# Designing a nanobody against a Nocardia tautomerase

The target was a tautomerase enzyme from Nocardia otitidiscaviarum: MGHPGSQYYNPDLRPDEIDTLLRTNYLLVQASRAALGLISSEIVGMAVEPRPGAIVIHVAATRETPALAEDLDDIVSDLHASLSGGPEQNSVIITRVHRGWPDATWHSGSYAPFYIAKPDDD

The starting nanobody, numbered sequentially along its chain, was: QVQLQESGGGLVQPGGSLRLSCAASGLTFSTYNMGWFRQAPGKEREFVAMITSDGAYTDYADSVKGRFTISRDNGKNTVYLQMDSLKPEDTAVYYCAATSRKSFSSDWDSSFNSWGQGTQVTVSS

The two are predicted to dock like this:
Amino acid sequence: MGHPGSQYYNPDLRPDEIDTLLRTNYLLVQASRAALGLISSEIVGMAVEPRPGAIVIHVAATRETPALAEDLDDIVSDLHASLSGGPEQNSVIITRVHRGWPDATWHSGSYAPFYIAKPDDD
Amino acid sequence: QVQLQESGGGLVQPGGSLRLSCAASGLTFSTYNMGWFRQAPGKEREFVAMITSDGAYTDYADSVKGRFTISRDNGKNTVYLQMDSLKPEDTAVYYCAATSRKSFSSDWDSSFNSWGQGTQVTVSS
């Protein structure tokens, strides 16, 4: 029995790979929406890392300020509210702040990035 | 009334090991996420390690990854920090912390609403 979204993914994927992608894409959409209007200039990257029983939101920031802490609390609160009644309603949401810009592991690791700032000199 | 009590601190030589314990009372321990923080003299309190209430997720500060291991025993209402390969820069007062919040930042001590009194760890050559 296939997942409702399976027609949108590579047909060669195994069922467990599809389950992982579906959870990741669901969380990407919800986290991206929760961050709308709350990504200030010191935030230079955001990624979701789904884990068993937990959702880790990774934030790359050039400096840590009280405003950043407030914005992250708001993003997480919005995310928690949007997950209510769904399959992730009981998952713990954890933020991790990384000082500096996203490194190469953000593109090849367990992170699913949904925001990376454009450097001035790209 | 929630109470957290750390133990197991002491003086140890570089390369040595210590195991910290944090006994919890006055709470439903299995619903709390637990963390360890530390504060060296003249420095801000910093994150060391965290473990979720069910034990399924752990995380560590970069400075201690591979050397420290957090664990919990919900039957004994206790969280542990095994510290191996200790270095002089690990010298600090270590604090146990707890939160029942479903969303929080593990990096920020303001996310934790229950704290122990701390136990001193000194690593000296």

All structures and binding effects described here were computed, and only experiments could confirm them.

Step 1. The T52R/S103E variant was predicted to bind more weakly than the starting design, which remained the incumbent. In the binder, T52 of CDR2 had grazed target I94, and S103 of CDR3 had rested on target I93. Charged side chains may have suited these hydrophobic strand residues poorly, but the variant could not be placed reliably, so its contacts were unknown.

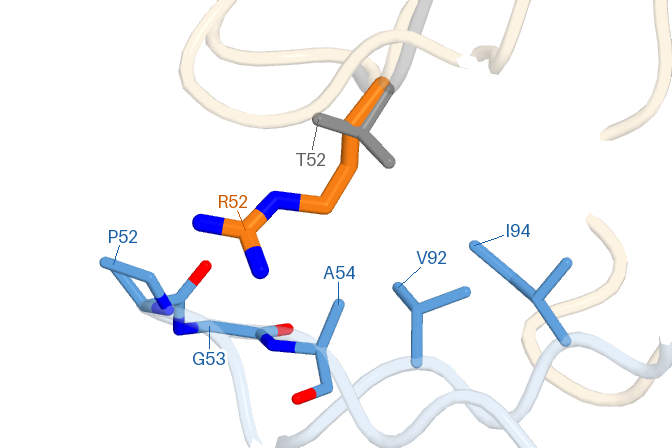
T52R overlaid on the earlier pose near target P52, V92 and I94, with the old side chain gray, the new one orange and target residues blue. Each close-up shows one of several predicted models, with close polar atoms joined by dashes; only those that persist from model to model count as bonds in the text.

Step 2. D59P/S106N left predicted binding about the same and was not kept. Proline removed the salt bridge from binder D59 to target R96, while N106, like the serine before it, only brushed target T95 and R96. Elsewhere, binder T52 gained contact with target V92, and binder Y57 lost contact with target V56. The salt bridge appeared dispensable in this setting.

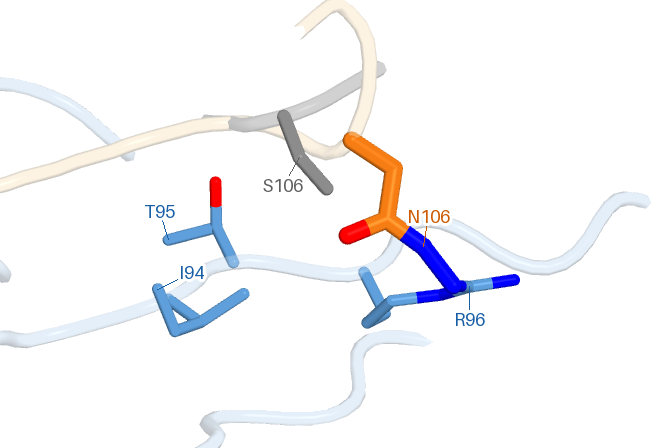
S106N beside target I94, T95 and R96.

Step 3. With Y57E alone, the nanobody was predicted to bind more weakly. The CDR2 tyrosine had lain across target R51, A54, V56 and I94, and no dependable complex emerged without it. Glutamate might seem a natural partner for that arginine, but the largely nonpolar patch probably favored a broad ring over a negative charge.

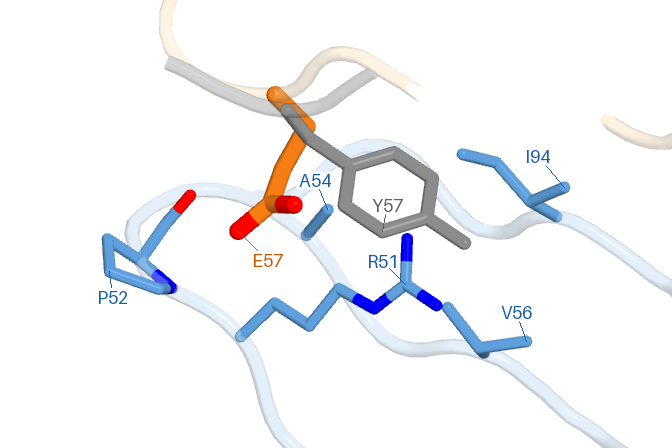
Y57E among target R51, A54, V56 and I94.

Step 4. S103Y/S105N made no clear difference to predicted binding, so the incumbent stayed. Binder Y103 kept the serine's contact with target I93 and also reached V76, S77 and H80, while binder N105 touched the target only lightly. Binder T52 and K102 gained contacts too, with target V92 and H80 respectively. The contacts did not explain why this larger footprint brought no benefit.

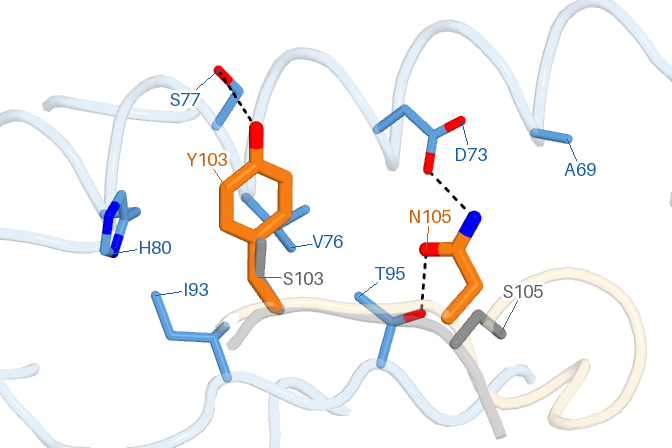
S103Y/S105N with target D73, V76, H80, I93 and T95.

Step 5. A56W/S105L was predicted to bind more weakly. Both original residues were small and made only glancing contact, binder A56 with target P52 and binder S105 with target T95. The variant had no trustworthy binding arrangement. Added bulk may have crowded either site, though the two effects could not be separated.

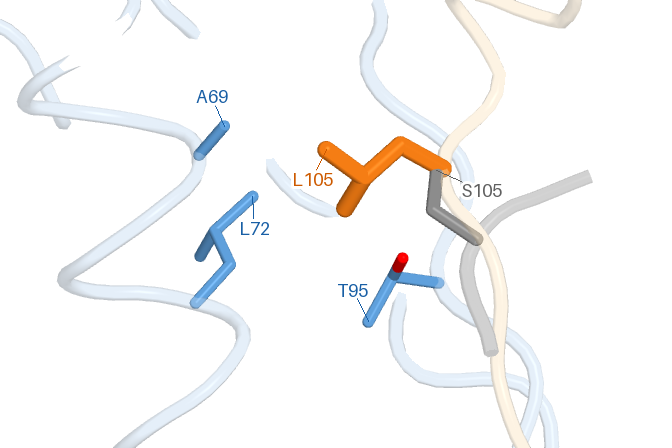
S105L near target A69, L72 and T95.

Step 6. The CDR3 pair F104E/S106F gave a design predicted to bind more weakly, with its position on the target unresolved. Binder F104 had nestled against target V92 and I94 while its backbone hydrogen-bonded to those of target I93 and T95, much as neighboring strands pair in a sheet. Since binder S106 had made little contact, placing a charge on the hydrophobic patch was the likelier cause.

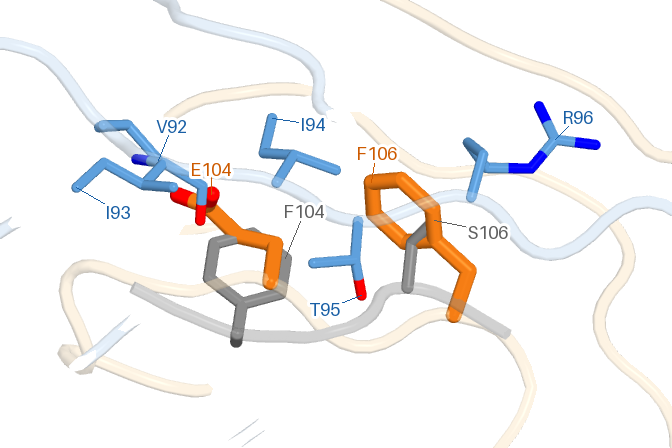
F104E/S106F overlaid on the earlier pose along target V92 through R96.

Step 7. Combining S103I/F104T produced a nanobody predicted to bind more weakly. The original residues had together covered target V92, I93 and I94, whereas their replacements yielded no convincing complex. Threonine offers far less nonpolar surface than phenylalanine, and both new side chains branch close to the backbone, so lost packing or an altered loop shape could have been responsible.

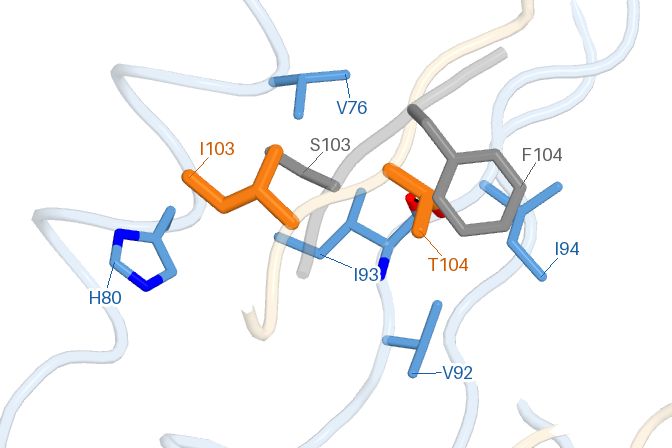
S103I/F104T with target V76, H80, V92, I93 and I94.

Step 8. F104M/W108R was predicted to bind about as tightly as the incumbent and was set aside. Binder M104 preserved the backbone pairing and the contact with target V92, while binder M50 took over at target I94. At binder position 108, tryptophan's contacts with target A69 and V97 gave way to a salt bridge with target D73. A flexible hydrophobic residue thus seemed tolerable at 104, at least in this pair.

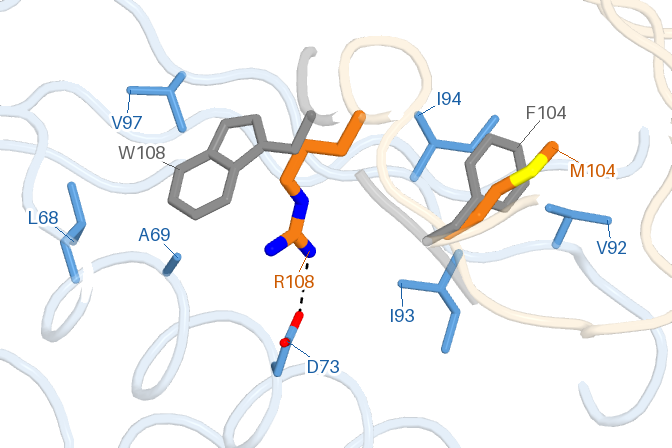
F104M/W108R with target A69, D73, V92, I94 and V97.

Step 9. After A56M/W108L, predicted binding was essentially unchanged, and the incumbent held. Binder M56 settled against target P52, which alanine had hardly reached, but the smaller L108 lost target V97 and only skimmed target A69. A gain may have offset a loss, or neither substitution may have mattered much.

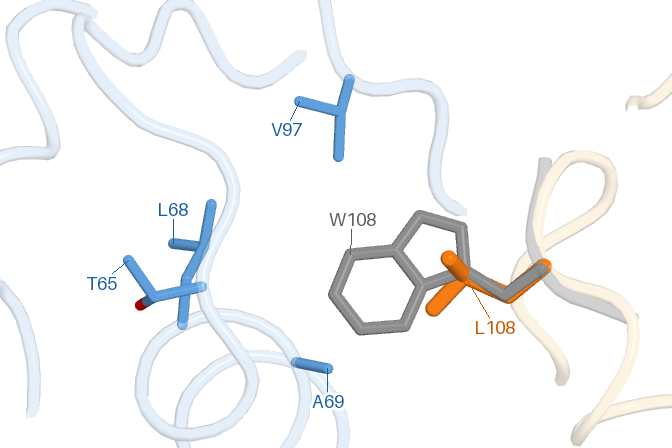
W108L near target T65, L68, A69 and V97.

Step 10. Y57P/R101D was predicted to bind more weakly and could not be positioned with confidence. Proline removed the binder's ring from target R51, A54, V56 and I94, and would also have constrained the CDR2 backbone. Binder R101 had lightly touched target D73, which an aspartate might repel. The result agreed with step 3 on the tyrosine's value, although either substitution could have contributed.

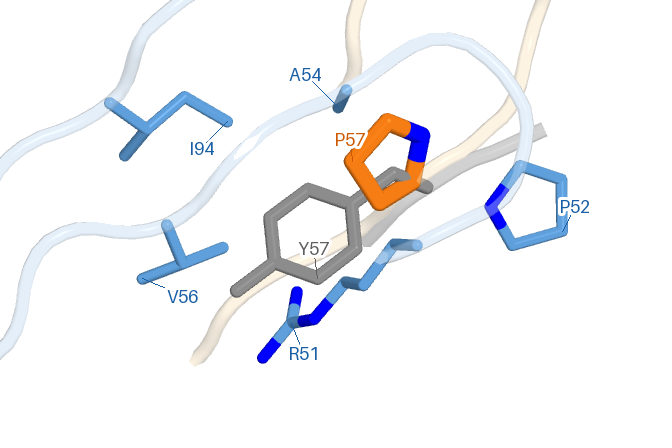
Y57P among target R51, A54, V56 and I94.

Step 11. K102L/D107Y came out level with the incumbent in predicted binding and was not adopted. Binder L102 retained the backbone hydrogen bond to target I93, which needs no particular side chain, and added contact with target H80. Binder D107 had formed a salt bridge with target R96 and a hydrogen bond to the backbone of target V97. Tyrosine instead leaned on target E64 and hydrogen-bonded to it, apparently an even trade overall.

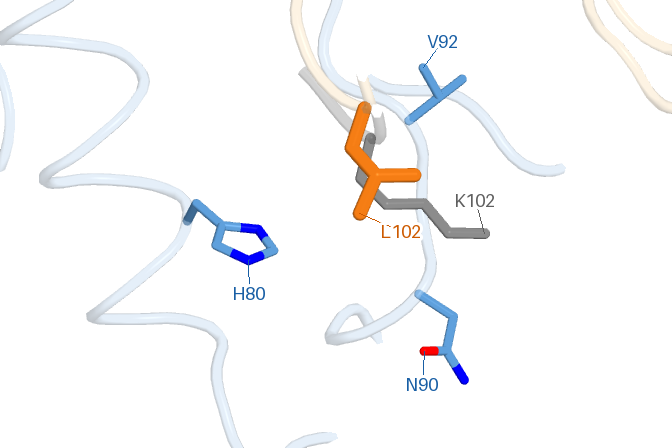
K102L beside target H80, N90 and V92.

Step 12. With R101H/K102V, the design was predicted to bind more weakly, and its binding geometry was uncertain. Binder R101 had been at the fringe near target D73, while binder K102 had paired its backbone with target I93. Because leucine had been tolerated at 102, loss of that charge was an unlikely explanation by itself. Valine's short, branched shape or the new histidine may have been at fault.

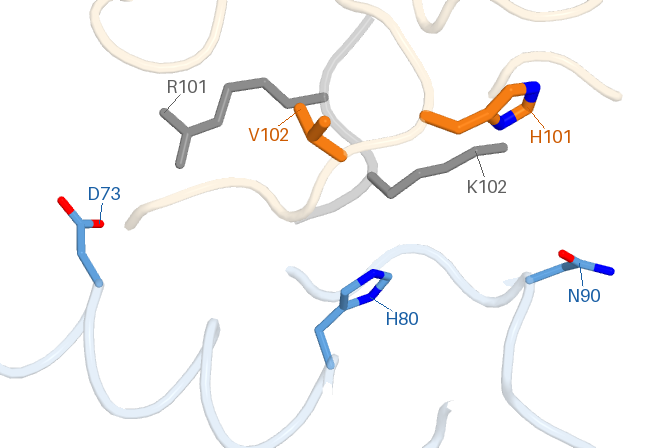
R101H/K102V near target D73, H80 and N90.

Step 13. The single substitution D107N was predicted to make the nanobody bind more tightly, and this design became the incumbent. Asparagine gave up the salt bridge to target R96 but lay against that arginine and kept the hydrogen bond to the target's V97 backbone. The backbone of binder Y60 gained a hydrogen bond to target R96, and binder W108 gained one to target E64 along with contact with target L68. Binder Y57 lost target A54. The neutral amide may have let the surrounding interface settle more favorably.

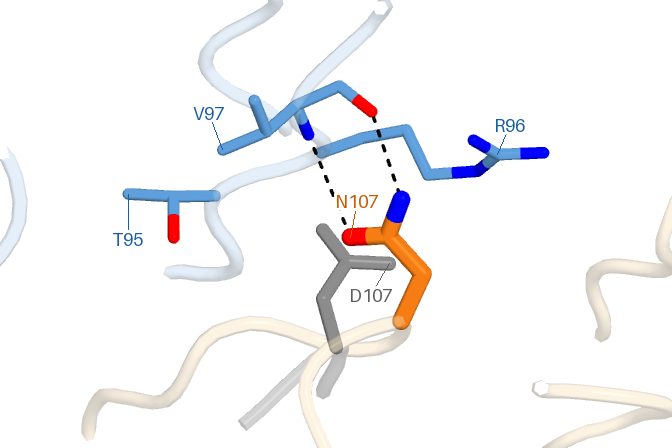
D107N beside target T95, R96 and V97.

Step 14. Adding N33H/K102R gave a design predicted to bind more tightly, and both substitutions were carried forward with D107N. In CDR1, H33 pressed against target V92, which asparagine had only grazed. Binder R102 maintained the backbone hydrogen bond to target I93. Better coverage of the valine by the histidine ring was a plausible reason, but neither substitution was tested alone.

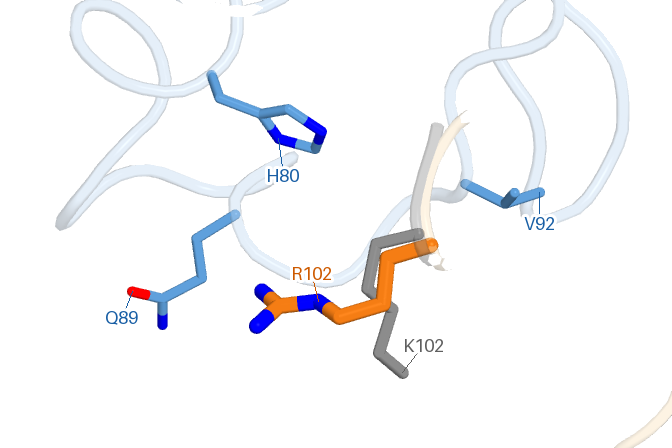
K102R near target H80, Q89 and V92.

Step 15. D59P/S105L was predicted to bind much more weakly than the incumbent. Binder P59 lost the salt bridge and most of the contact with target R96. Binder S105, which by now hydrogen-bonded to target T95, became a leucine lodged against target A69, L72 and T95. The new packing apparently could not replace the polar interactions. D59P had been tolerated in step 2 and S105L had appeared in the setback of step 5, which cast suspicion on leucine, though the partners and background differed.

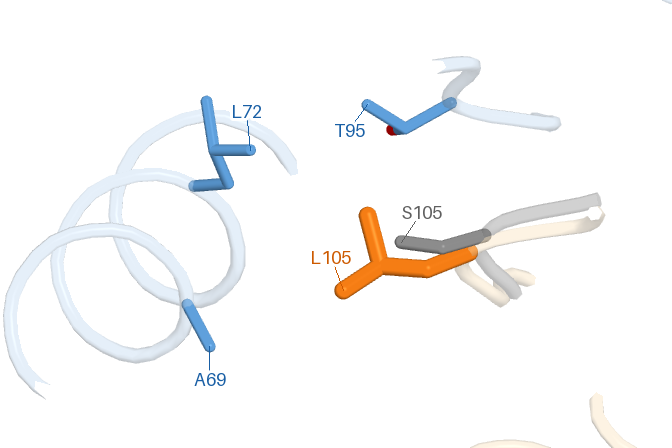
S105L with target A69, L72 and T95.

Step 16. The D59R/R101K variant was predicted to bind far more weakly, and no reliable complex was found. Binder D59 had been salt-bridged to target R96, so an arginine there would probably have set like charges against each other. R101K conserved the charge of a binder residue that scarcely reached target V92, making it the less likely culprit.

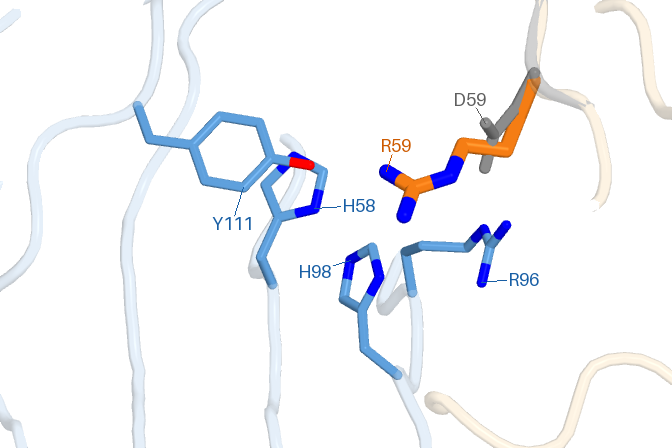
D59R overlaid on the earlier pose near target H58, R96, H98 and Y111.

Step 17. With A56L/R101N, the nanobody was predicted to bind more tightly and replaced the incumbent. Binder L56 sat against target P52, a suitable nonpolar partner that alanine had only brushed. Binder N101 stayed at the margin near target V92, while its neighbor R102 gained contact with target H80. Either new contact could have helped, so the credit belonged to the pair.

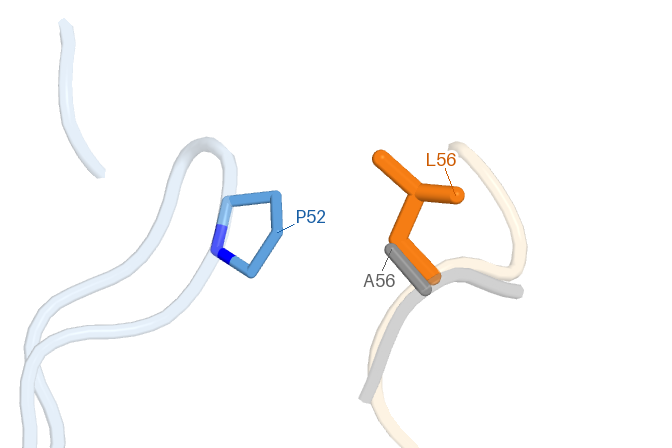
A56L beside target P52.

The best design overall carried N33H/A56L/R101N/K102R/D107N and was predicted to bind much more tightly than the start, with a confidently modelled interface: QVQLQESGGGLVQPGGSLRLSCAASGLTFSTYHMGWFRQAPGKEREFVAMITSDGLYTDYADSVKGRFTISRDNGKNTVYLQMDSLKPEDTAVYYCAATSNRSFSSNWDSSFNSWGQGTQVTVSS

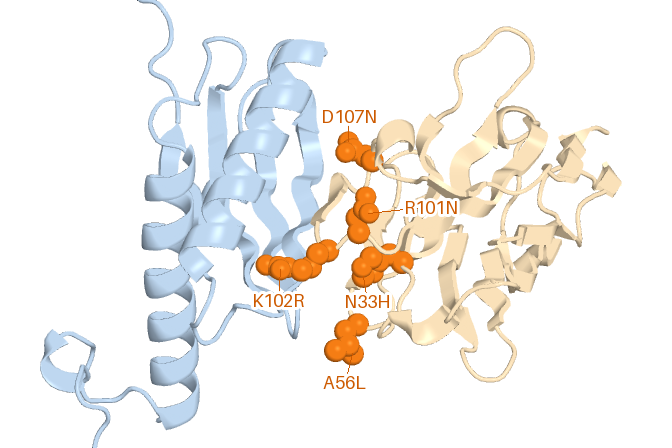
The whole final complex, with the target pale blue, the binder pale orange and side chains that differ from the start as orange spheres.

Against this target, the predictions favored a binder whose CDR3 ran along the strand from V92 to V97, with the backbones of binder R102, F104 and S106 hydrogen-bonding to target I93 or T95. A sizeable hydrophobic side chain suited binder position 104, and a neutral amide did better than aspartate at 107. Binder R102 hydrogen-bonded to target H80, and a small serine sufficed at 103. Binder W108 covered target A69, L72 and V97, although paired substitutions suggested it was replaceable.

In CDR2, the predictions favored tyrosine at 57 over target R51, V56 and I94, and aspartate at 59 opposite target R96, though one variant did without that salt bridge. Leucine at binder position 56 and histidine at 33 in CDR1 each arrived within a favorable pair. The choices to avoid in the binder were glutamate or proline at 57, glutamate or threonine at 104, arginine at 59 and leucine at 105, with only Y57E tested in isolation. Extra contacts alone did not ensure tighter predicted binding, and every improvement left the backbone pairing and the aromatic residues at 57 and 104 in place.